The binder covers a patch of a DUF4142 domain-containing protein from Capnocytophaga, made of a stretch of helix and the loops beside it. Lysine and arginine give this surface positive charge, and isoleucine, leucine, valine and proline supply nonpolar spots in between. The binder is a 64-residue miniprotein with three helices.

Target sequence: MKHIYFIILFLSFGALQAQSLEKLRTAYTTASDSKENAVAFVELMANAPTTDVVLSAYKGASKMILAKFGGNRIALLKEGKPLLENALKQQPQNAELHLIRLSVQEHLPKVVPYRNDITDDKDFILAHYAQQTRELQKYIAGFVKKSKVFNDGEKKKMGL

Starting binder sequence: MSEELRKALVEALAIFIRFLRGDDGSVDEEVLEEIFERAEEIVSELDDEEIAEVKDKAEELANQ

A model of the two together, with the target as the first chain:
């Protein structure tokens, strides 16, 4: 009988995690489109646990995207960059993390010297896209379609 | 852009590179914010090739 309660707790926790990630990905899709969206995404990520590698990366990205729109830009970059880079160190084969870094670096002001990984992250995404789940492929495709870093031939190779 | 302004921009970006690497632990953030804003105004007038050249020089300087 106690085994059934632990199974239910595991299933409930897993379902809650999946819903949270879907909501987060939806919000991130438009986070860089305006200051209002960037602020909303920072607020969404404010209480995200840093013990989850992917959530920690989104938290770092939220700070760096907001820096695009002014304010305390230096502080935001200083806080955000280590979160994203540490996530990639922990999971260097995670395509979602490469996508996050690509999207951050693509949208940072050109004056910010954090744009050197765009080619590597693009090459990783191109090489590993076909191996991702359908849901992650759809998410990645949404960014690639709007990206100025992927050329038409690269988008075509991905079926876009 | 004048040679003096180009040199100043290279120096400013080298400071940013060191800061973002974590090589500089005592840089005044208010000074960095002012440098960042002035550098952004200059960079906004440059094409991508000019920006790449300045960033290459700044990386070289940051490694000294």
């Amino acid at each position: 009988m106690k085994h059934i309660y632990f199974i239910i707790l595991f299933l409930s926790f897993g379902a809650l995690q999946a819903q949270s990630l879907e909501k987060l990905r939806t919000a991130y899709t438009t986070a860089s489109d305006s200051k209002e969206n960037a602020v909303a995404f920072v607020e969404l990520m404010a209480n995200a646990p840093t013990t989850d590698v992917v959530l920690s990366a989104y938290k770092g990205a939220s700070k760096m995207i907001l820096a695009k729109f002014g304010g305390n830009r230096i502080a935001l970059l200083k806080e955000g960059k280590p979160l994203l880079e540490n996530a990639l160190k922990q999971q260097p084969q995670n395509a979602e993390l490469h996508l996050i870094r690509l999207s951050v670096q693509e949208h940072l002001p050109k004056v910010v010297p954090y744009r050197n990984d765009i080619t590597d992250d693009k090459d990783f995404i191109l090489a590993h896209y076909a191996q991702q789940t359908r849901e992650l492929q759809k998410y990645i495709a949404g960014f690639v379609k709007k990206s100025k870093v992927f050329n038409d031939g690269e988008k075509k190779k991905m079926g876009l | 852009m004048s040679e003096e302004l180009r040199k100043a921009l290279v120096e400013a970006l080298a400071i940013f590179i060191r800061f973002l690497r974590g090589d500089d632990g005592s840089v005044d953030e208010e000074v960095l914010e002012e440098i960042f804003e002035r550098a952004e105004e200059i960079v906004s007038e440059l094409d991508d090739e000019e920006i790449a050249e300045v960033k290459d020089k700044a990386e070289e300087l940051a490694n000294q």

All structures and binding effects here are computed rather than measured, and they may be mistaken.

At the start, the binder's first two helices surround the target's Ile74 and reach across to Val111 and Pro113, while acidic binder residues pair with the target's Arg73, Lys78 and Lys110. Every mutation is in the binder. Each mutant is made from the current lead, the best design so far, and compared with it.

Problem. What does Glu40Met, in the second helix, do to the starting design?

Solution. Predicted affinity is lower. Glu40 forms a salt bridge with the target's Arg73 and rests against Val111, whereas with methionine the binder cannot be placed reliably on the target. A polar side chain may suit this spot beside a charged residue better, though the uncertain structure leaves the cause open. The starting design remains the current lead.

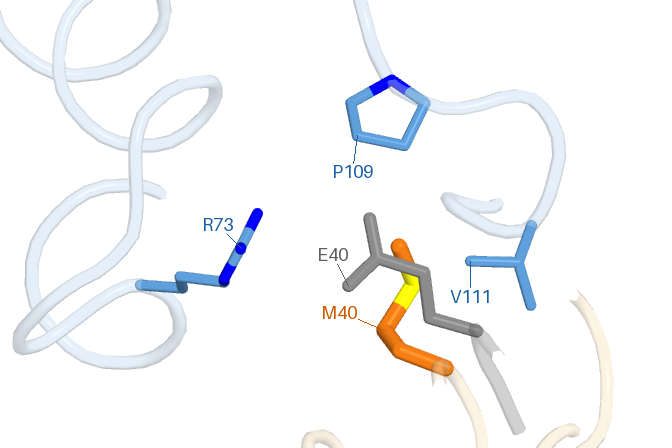
Glu40Met near the target's Arg73, Pro109 and Val111, with the old side chain in gray, the new one in orange and target residues in blue. Dashes in these pictures mark polar contacts in a single prediction; some don't hold up in repeat predictions, and the text doesn't count them.

Problem. How does Leu32Phe + Glu33Lys + Ala39Lys, all in the second helix, fare?

Solution. This mutant underperforms in silico and is dropped. In the lead, Leu32 and Glu33 lie against the target's Ile74, Glu33 also hydrogen-bonds to that residue's backbone, and Ala39 grazes Val111. The mutant has no dependable modelled position. Added lysines facing a positive surface could be responsible, as could the bulkier ring, but the effects cannot be separated.

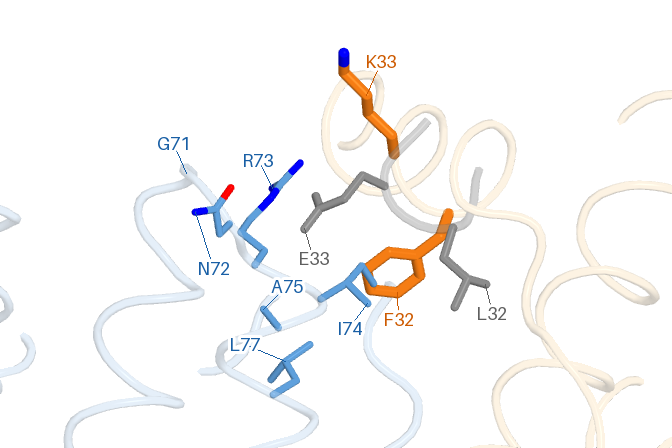
Leu32Phe and Glu33Lys, laid onto the earlier design's pose, near the target's Asn72, Arg73, Ile74 and Leu77.

Problem. What follows from Glu29Thr + Lys55Arg, in the second and third helices?

Solution. Predicted binding is essentially unchanged, so the lead stays. Thr29 gives up the salt bridge that Glu29 makes with the target's Lys78. Arg55 keeps lysine's hydrogen bond to the backbone of Lys110 and now leans on Arg115, but still holds a positive charge next to it. A loss and a gain may cancel, or neither may matter much.

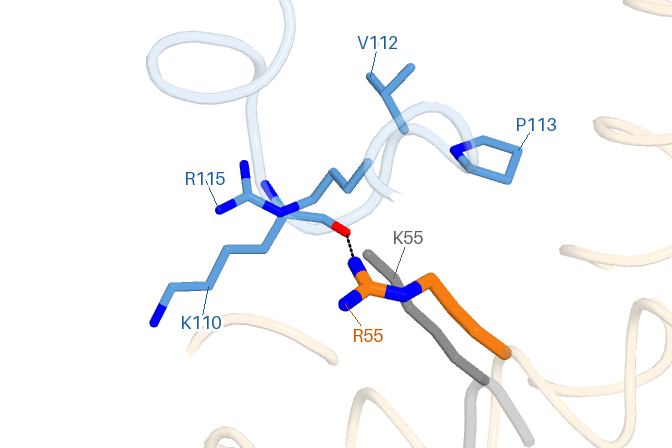
Lys55Arg beside the target's Lys110, Pro113 and Arg115.

Problem. What is the effect of Glu29Asp, which shortens an acidic side chain by one carbon?

Solution. The calculation favors it, and it becomes the current lead. Asp29 keeps the salt bridge to the target's Lys78 and also touches Ile74, while the binder's Leu20 gains contact with Lys81. The shorter, less flexible side chain plausibly holds the same charge pair in a closer fit.

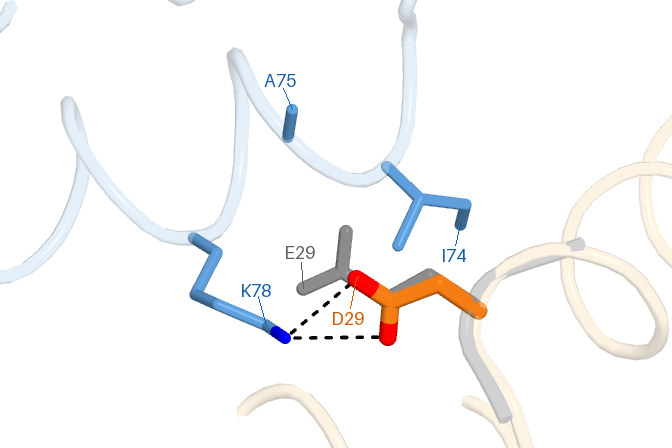
Glu29Asp with the target's Ile74, Ala75 and Lys78.

Problem. Does Val10Ile, in the first helix, make a difference?

Solution. Predicted affinity stays about level. Neither valine nor isoleucine makes lasting contact with the target, so the extra carbon has no evident partner there. Val10 is retained.

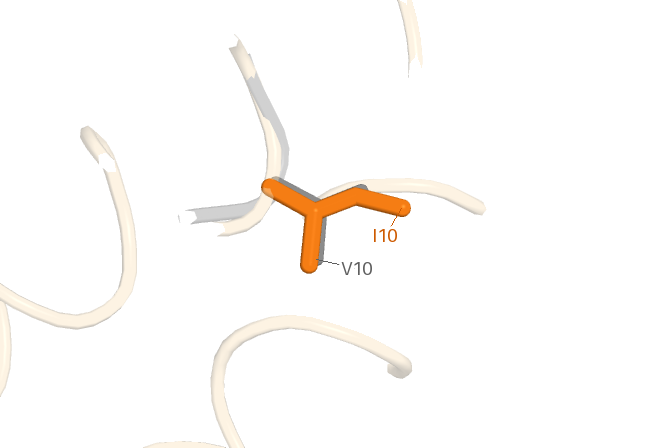
Val10Ile, with no target residue close enough to be drawn.

Problem. How does Phe36Tyr, which adds a hydroxyl to a ring in the second helix, compare?

Solution. The calculation has no clear preference, and the lead is kept. Either ring sits against the target's Arg73, Val111 and Val112. Around it, the binder's Glu33 and Glu37 gain salt bridges to Arg73, Glu40 loses its own, and Glu33 gives up hydrogen bonds to the backbone of Arg73 and Ile74. This looks like an even exchange of polar contacts.

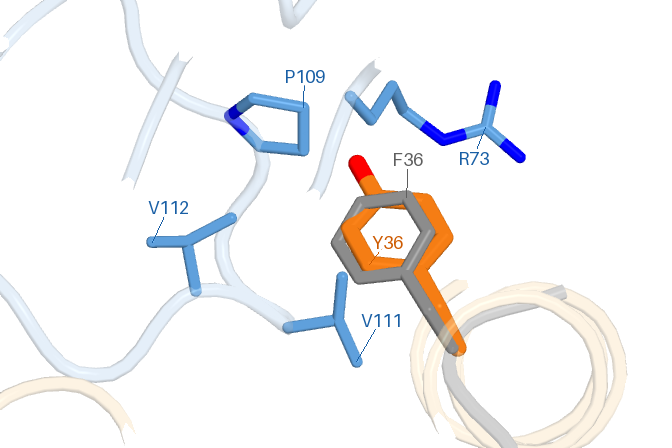
Phe36Tyr among the target's Arg73, Pro109, Val111 and Val112.

Problem. What happens with Leu13Lys, in the first helix?

Solution. Predicted binding is reduced, and Leu13 stays. Leucine lies against the target's Val111, but the lysine mutant yields no trustworthy arrangement of the complex. A charge is probably unwelcome in this nonpolar spot, particularly with the target's Lys110 nearby, and it might also disturb the binder's own core.

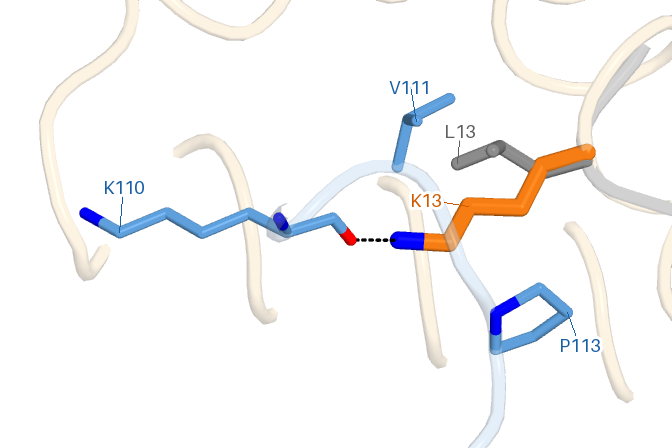
Leu13Lys near the target's Lys110, Val111 and Pro113.

Problem. What does Lys55His do in the third helix?

Solution. Predicted affinity is higher, making this mutant the current lead. In the previous lead, Lys55 holds its positive charge close to the target's Arg115. His55 hydrogen-bonds to the backbone of Lys110 and settles against Pro113 and Arg115. Histidine is mostly uncharged at neutral pH, so it likely relieves a repulsion that both lysine and arginine retain. The gain comes even though the binder's Leu20 loses its side-chain contact with Lys81, and Asp29 its contact with Ile74.

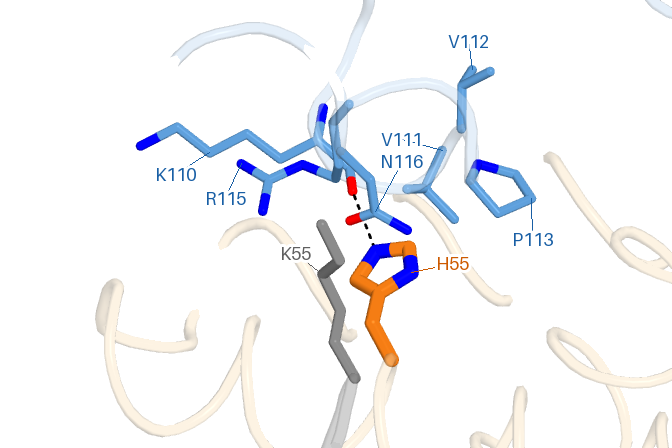
Lys55His beside the target's Lys110, Pro113, Arg115 and Asn116.

Problem. How does the first helix respond to Phe16Tyr + Phe19Leu + Leu20Met?

Solution. The mutant is strongly disfavored by the calculation and is set aside. Tyr16 spreads from the target's Pro113 onto Leu77, Val111 and Val112, and Met20 adds Leu77 to its contact with Pro113. Leu19, however, leaves Ile74 and only brushes Lys78, and the binder's His55 slips off Arg115. Burying a hydroxyl among nonpolar groups could be costly, but no single mutation can be blamed. Touching more of the target does not guarantee a better prediction.

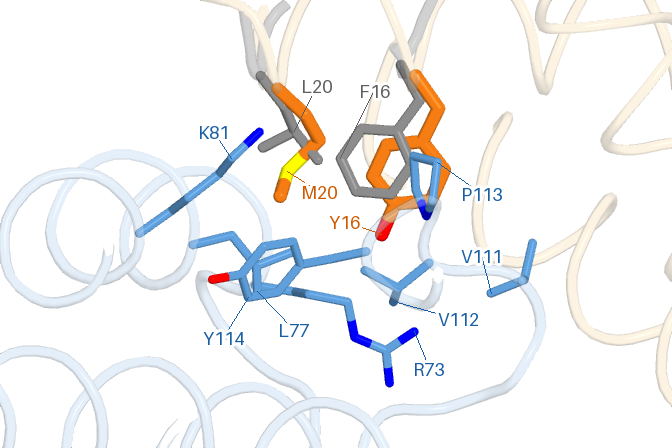
Phe16Tyr and Leu20Met near the target's Leu77, Lys81, Val111, Val112 and Pro113.

Problem. What comes of Leu32Ser, in the second helix?

Solution. Predicted affinity is much lower, so leucine remains. Ser32 still touches the target's Ile74, and the binder's Glu33 even gains contact with Asn72, so the contacts alone do not explain the drop. A small polar residue presumably shields Ile74 less well than leucine does, and serine also tends to weaken helices.

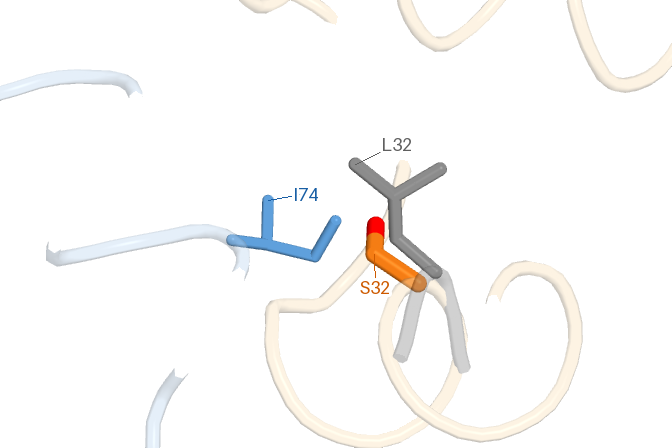
Leu32Ser facing the target's Ile74.

Problem. How does Val43Tyr, farther along the same helix, perform?

Solution. It underperforms in silico by a wide margin and is not kept. Tyr43 meets the same target residues as valine, Lys110 and Val111. Elsewhere in the binder, Asp29 regains Ile74, but Leu13 loses Val111 and His55 loses Arg115. The large ring may wedge the binder away from this loop, where valine fits compactly.

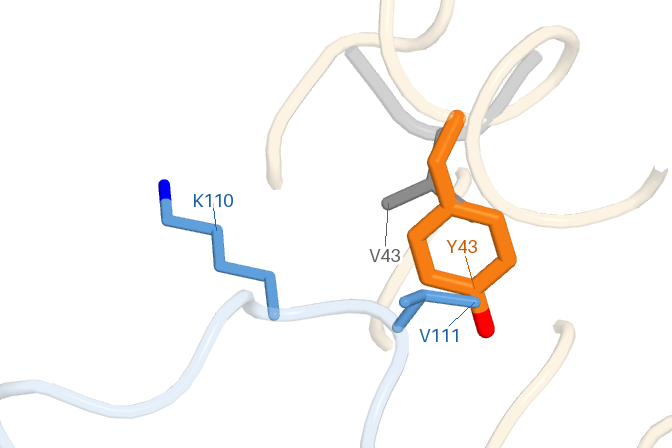
Val43Tyr against the target's Lys110 and Val111.

Problem. What is the result of Phe19Leu + Glu40Lys, in the first and second helices?

Solution. Predicted binding hardly moves, and the lead stands. Leu19 only skims the target's Ile74 and Lys78, and the binder's Glu33 and Phe36 lose touch with Ile74. Lys40 replaces a salt bridge with a like charge near Arg73, but it lies along Pro109 and Val111, and the binder's Glu37 takes over the pairing with Arg73. That substitute may be why the charge reversal is tolerated. It also suggests that a lost salt bridge is not the whole explanation for Glu40Met.

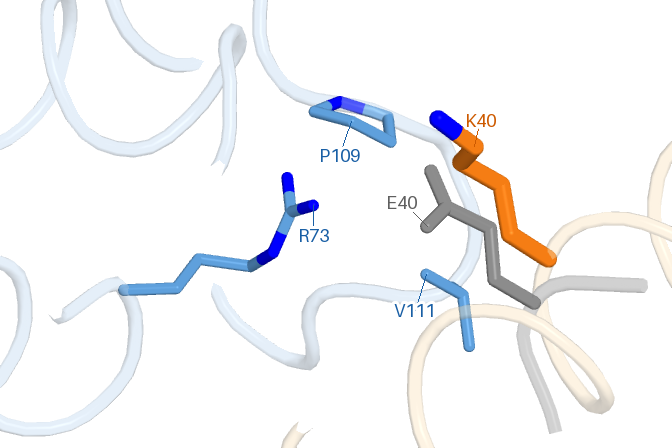
Glu40Lys near the target's Arg73, Pro109 and Val111.

Problem. What does Ile17Thr + Phe36Tyr, again in the first and second helices, produce?

Solution. Predicted binding is improved, and both mutations enter the current lead. Thr17 touches the target's Pro113, as isoleucine does. The ring at position 36 keeps Val111 and trades Ile74 for Arg73 and Val112. Among the other binder residues, Glu37 replaces Glu40 as the partner of Arg73, Asp29 gains Ile74 while Glu33 loses it, and Leu13 leaves Val111. Phe36Tyr alone is neutral in an earlier lead, which hints at a role for Thr17 or for the combination, but Ile17Thr is not tested by itself.

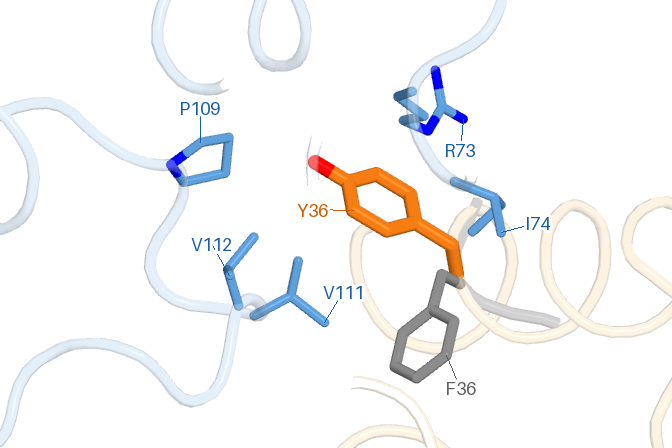
Phe36Tyr with the target's Arg73, Ile74, Val111 and Val112.

Problem. Does Glu59Met, in the third helix, change the picture?

Solution. Predicted affinity is about the same. Both side chains make only glancing contact with the target's Asn116, so their chemistry probably matters little at this edge. Glu59 is left in place.

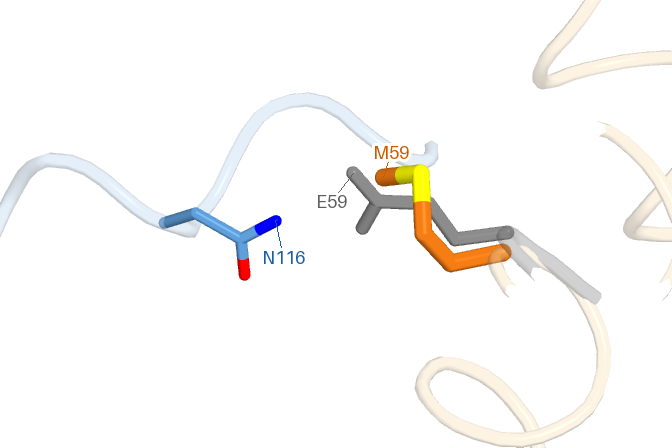
Glu59Met near the target's Asn116.

Problem. What is the effect of Phe16Leu, which replaces a ring in the first helix with a branched side chain?

Solution. The mutant outperforms the current lead in silico and replaces it. Phe16 touches the target's Ile74 and Pro113. Leu16 keeps only Pro113, while the binder's Glu33 comes back against Ile74. A smaller nonpolar residue may let its neighbors seat better, an idea consistent with the poor showing of the mutant containing Tyr16.

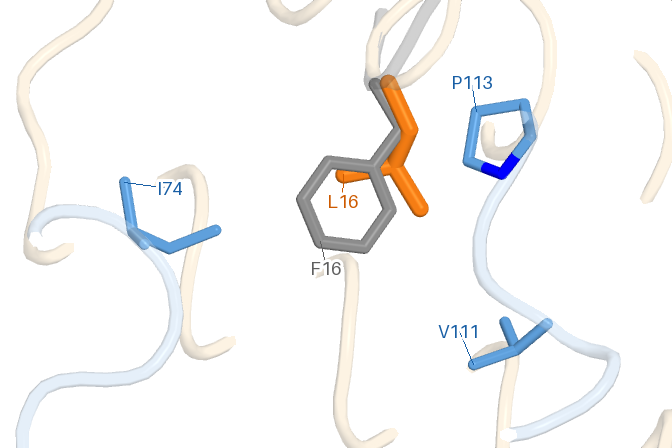
Phe16Leu among the target's Ile74, Val111 and Pro113.

Problem. How does Glu4Ala + Phe19Val + Asp23Glu, in the first helix and the loop after it, turn out?

Solution. It is favored by the calculation, and all three mutations pass into the current lead. Positions 4 and 23 have no persistent target contact before or after. Val19 keeps phenylalanine's contact with the target's Lys78 but releases Ile74. The binder's Leu20 now reaches Lys78, and Asp29 moves off Ile74. Position 19 is the tempting explanation because it is at the interface, yet the other two could act through the binder's fold, so the credit stays with the group.

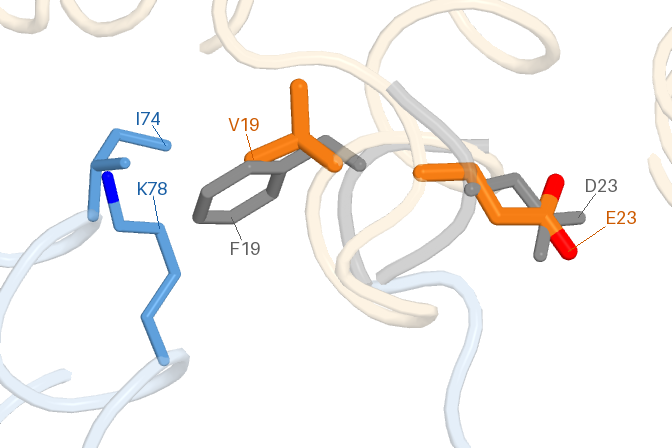
Phe19Val and Asp23Glu, shown with the target's Ile74 and Lys78.

Problem. What does Glu37Leu do in the second helix?

Solution. Predicted binding is practically unchanged, and Glu37 stays. Leucine cannot form the salt bridge to the target's Arg73 and scarcely reaches it. The binder's Glu33 also loses its contact with Ile74 and its hydrogen bonds to the backbone of Arg73 and Ile74. The contacts do not explain why these losses cost so little, although exposed polar interactions often add little because water competes for them.

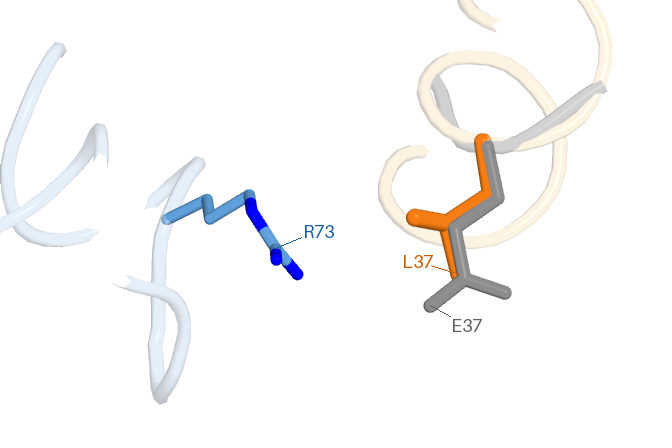
Glu37Leu beside the target's Arg73.

Problem. How does Arg21Asn, in the first helix, compare?

Solution. It performs on a par with the lead in silico and is not adopted. Arg21 is only just in reach of the target's Lys81, whereas Asn21 hydrogen-bonds to it, and the binder's His55 gains contact with Val111. A new bond at the rim of the interface apparently adds little.

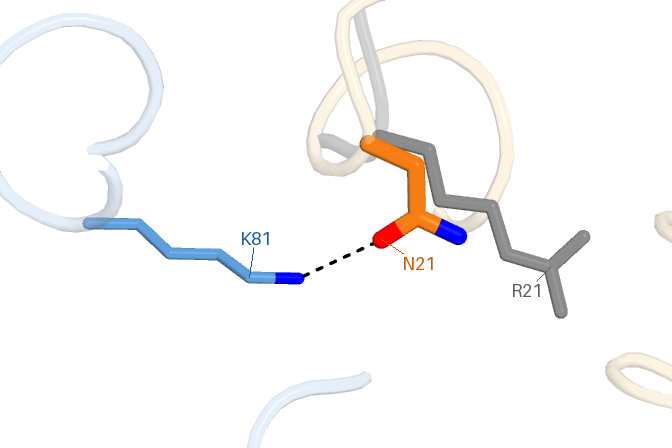
Arg21Asn next to the target's Lys81.

The best design overall carries Glu4Ala + Phe16Leu + Ile17Thr + Phe19Val + Asp23Glu + Glu29Asp + Phe36Tyr + Lys55His. Its predicted binding is far better than that of the starting design, and its interface is modelled with confidence.

Final binder sequence: MSEALRKALVEALAILTRVLRGEDGSVDDEVLEEIYERAEEIVSELDDEEIAEVHDKAEELANQ

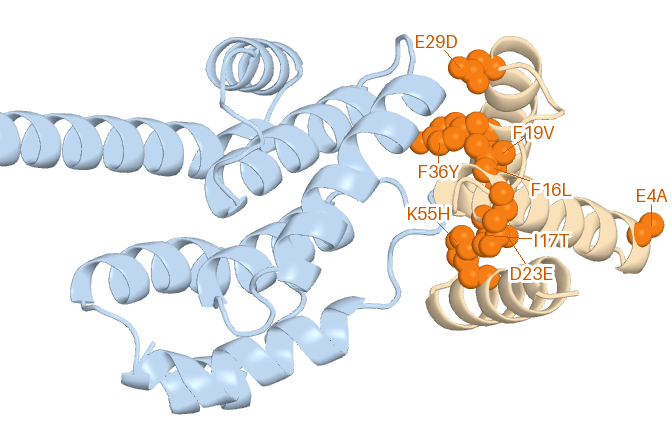
The whole final complex, with the target in pale blue, the binder in pale orange and the side chains that differ from the start as orange spheres.

For this target, the predictions favor mostly modest-sized side chains over the nonpolar spots. The binder's Leu16, Thr17 and Leu20 cover the target's Pro113, with Leu20 also reaching Leu77 and Lys78 and making a backbone hydrogen bond with Lys81. Val19 rests on Lys78, Leu32 shields Ile74, and a compact Val43 fits against Lys110 and Val111. Position 36 accommodates an aromatic ring, phenylalanine or tyrosine, between Arg73 and Val111.

Around this center, the calculation favors a short acid at position 29 for the target's Lys78 and histidine at position 55 beside Arg115. The binder's Glu33 and Glu37 pair with Arg73, though Glu37 appears replaceable, and Asp48 and Ile51 meet Lys110 without having been varied. The predictions argue against lysine at position 13, serine at 32, tyrosine at 43 and methionine at 40, and they prefer to keep positive charge away from position 55.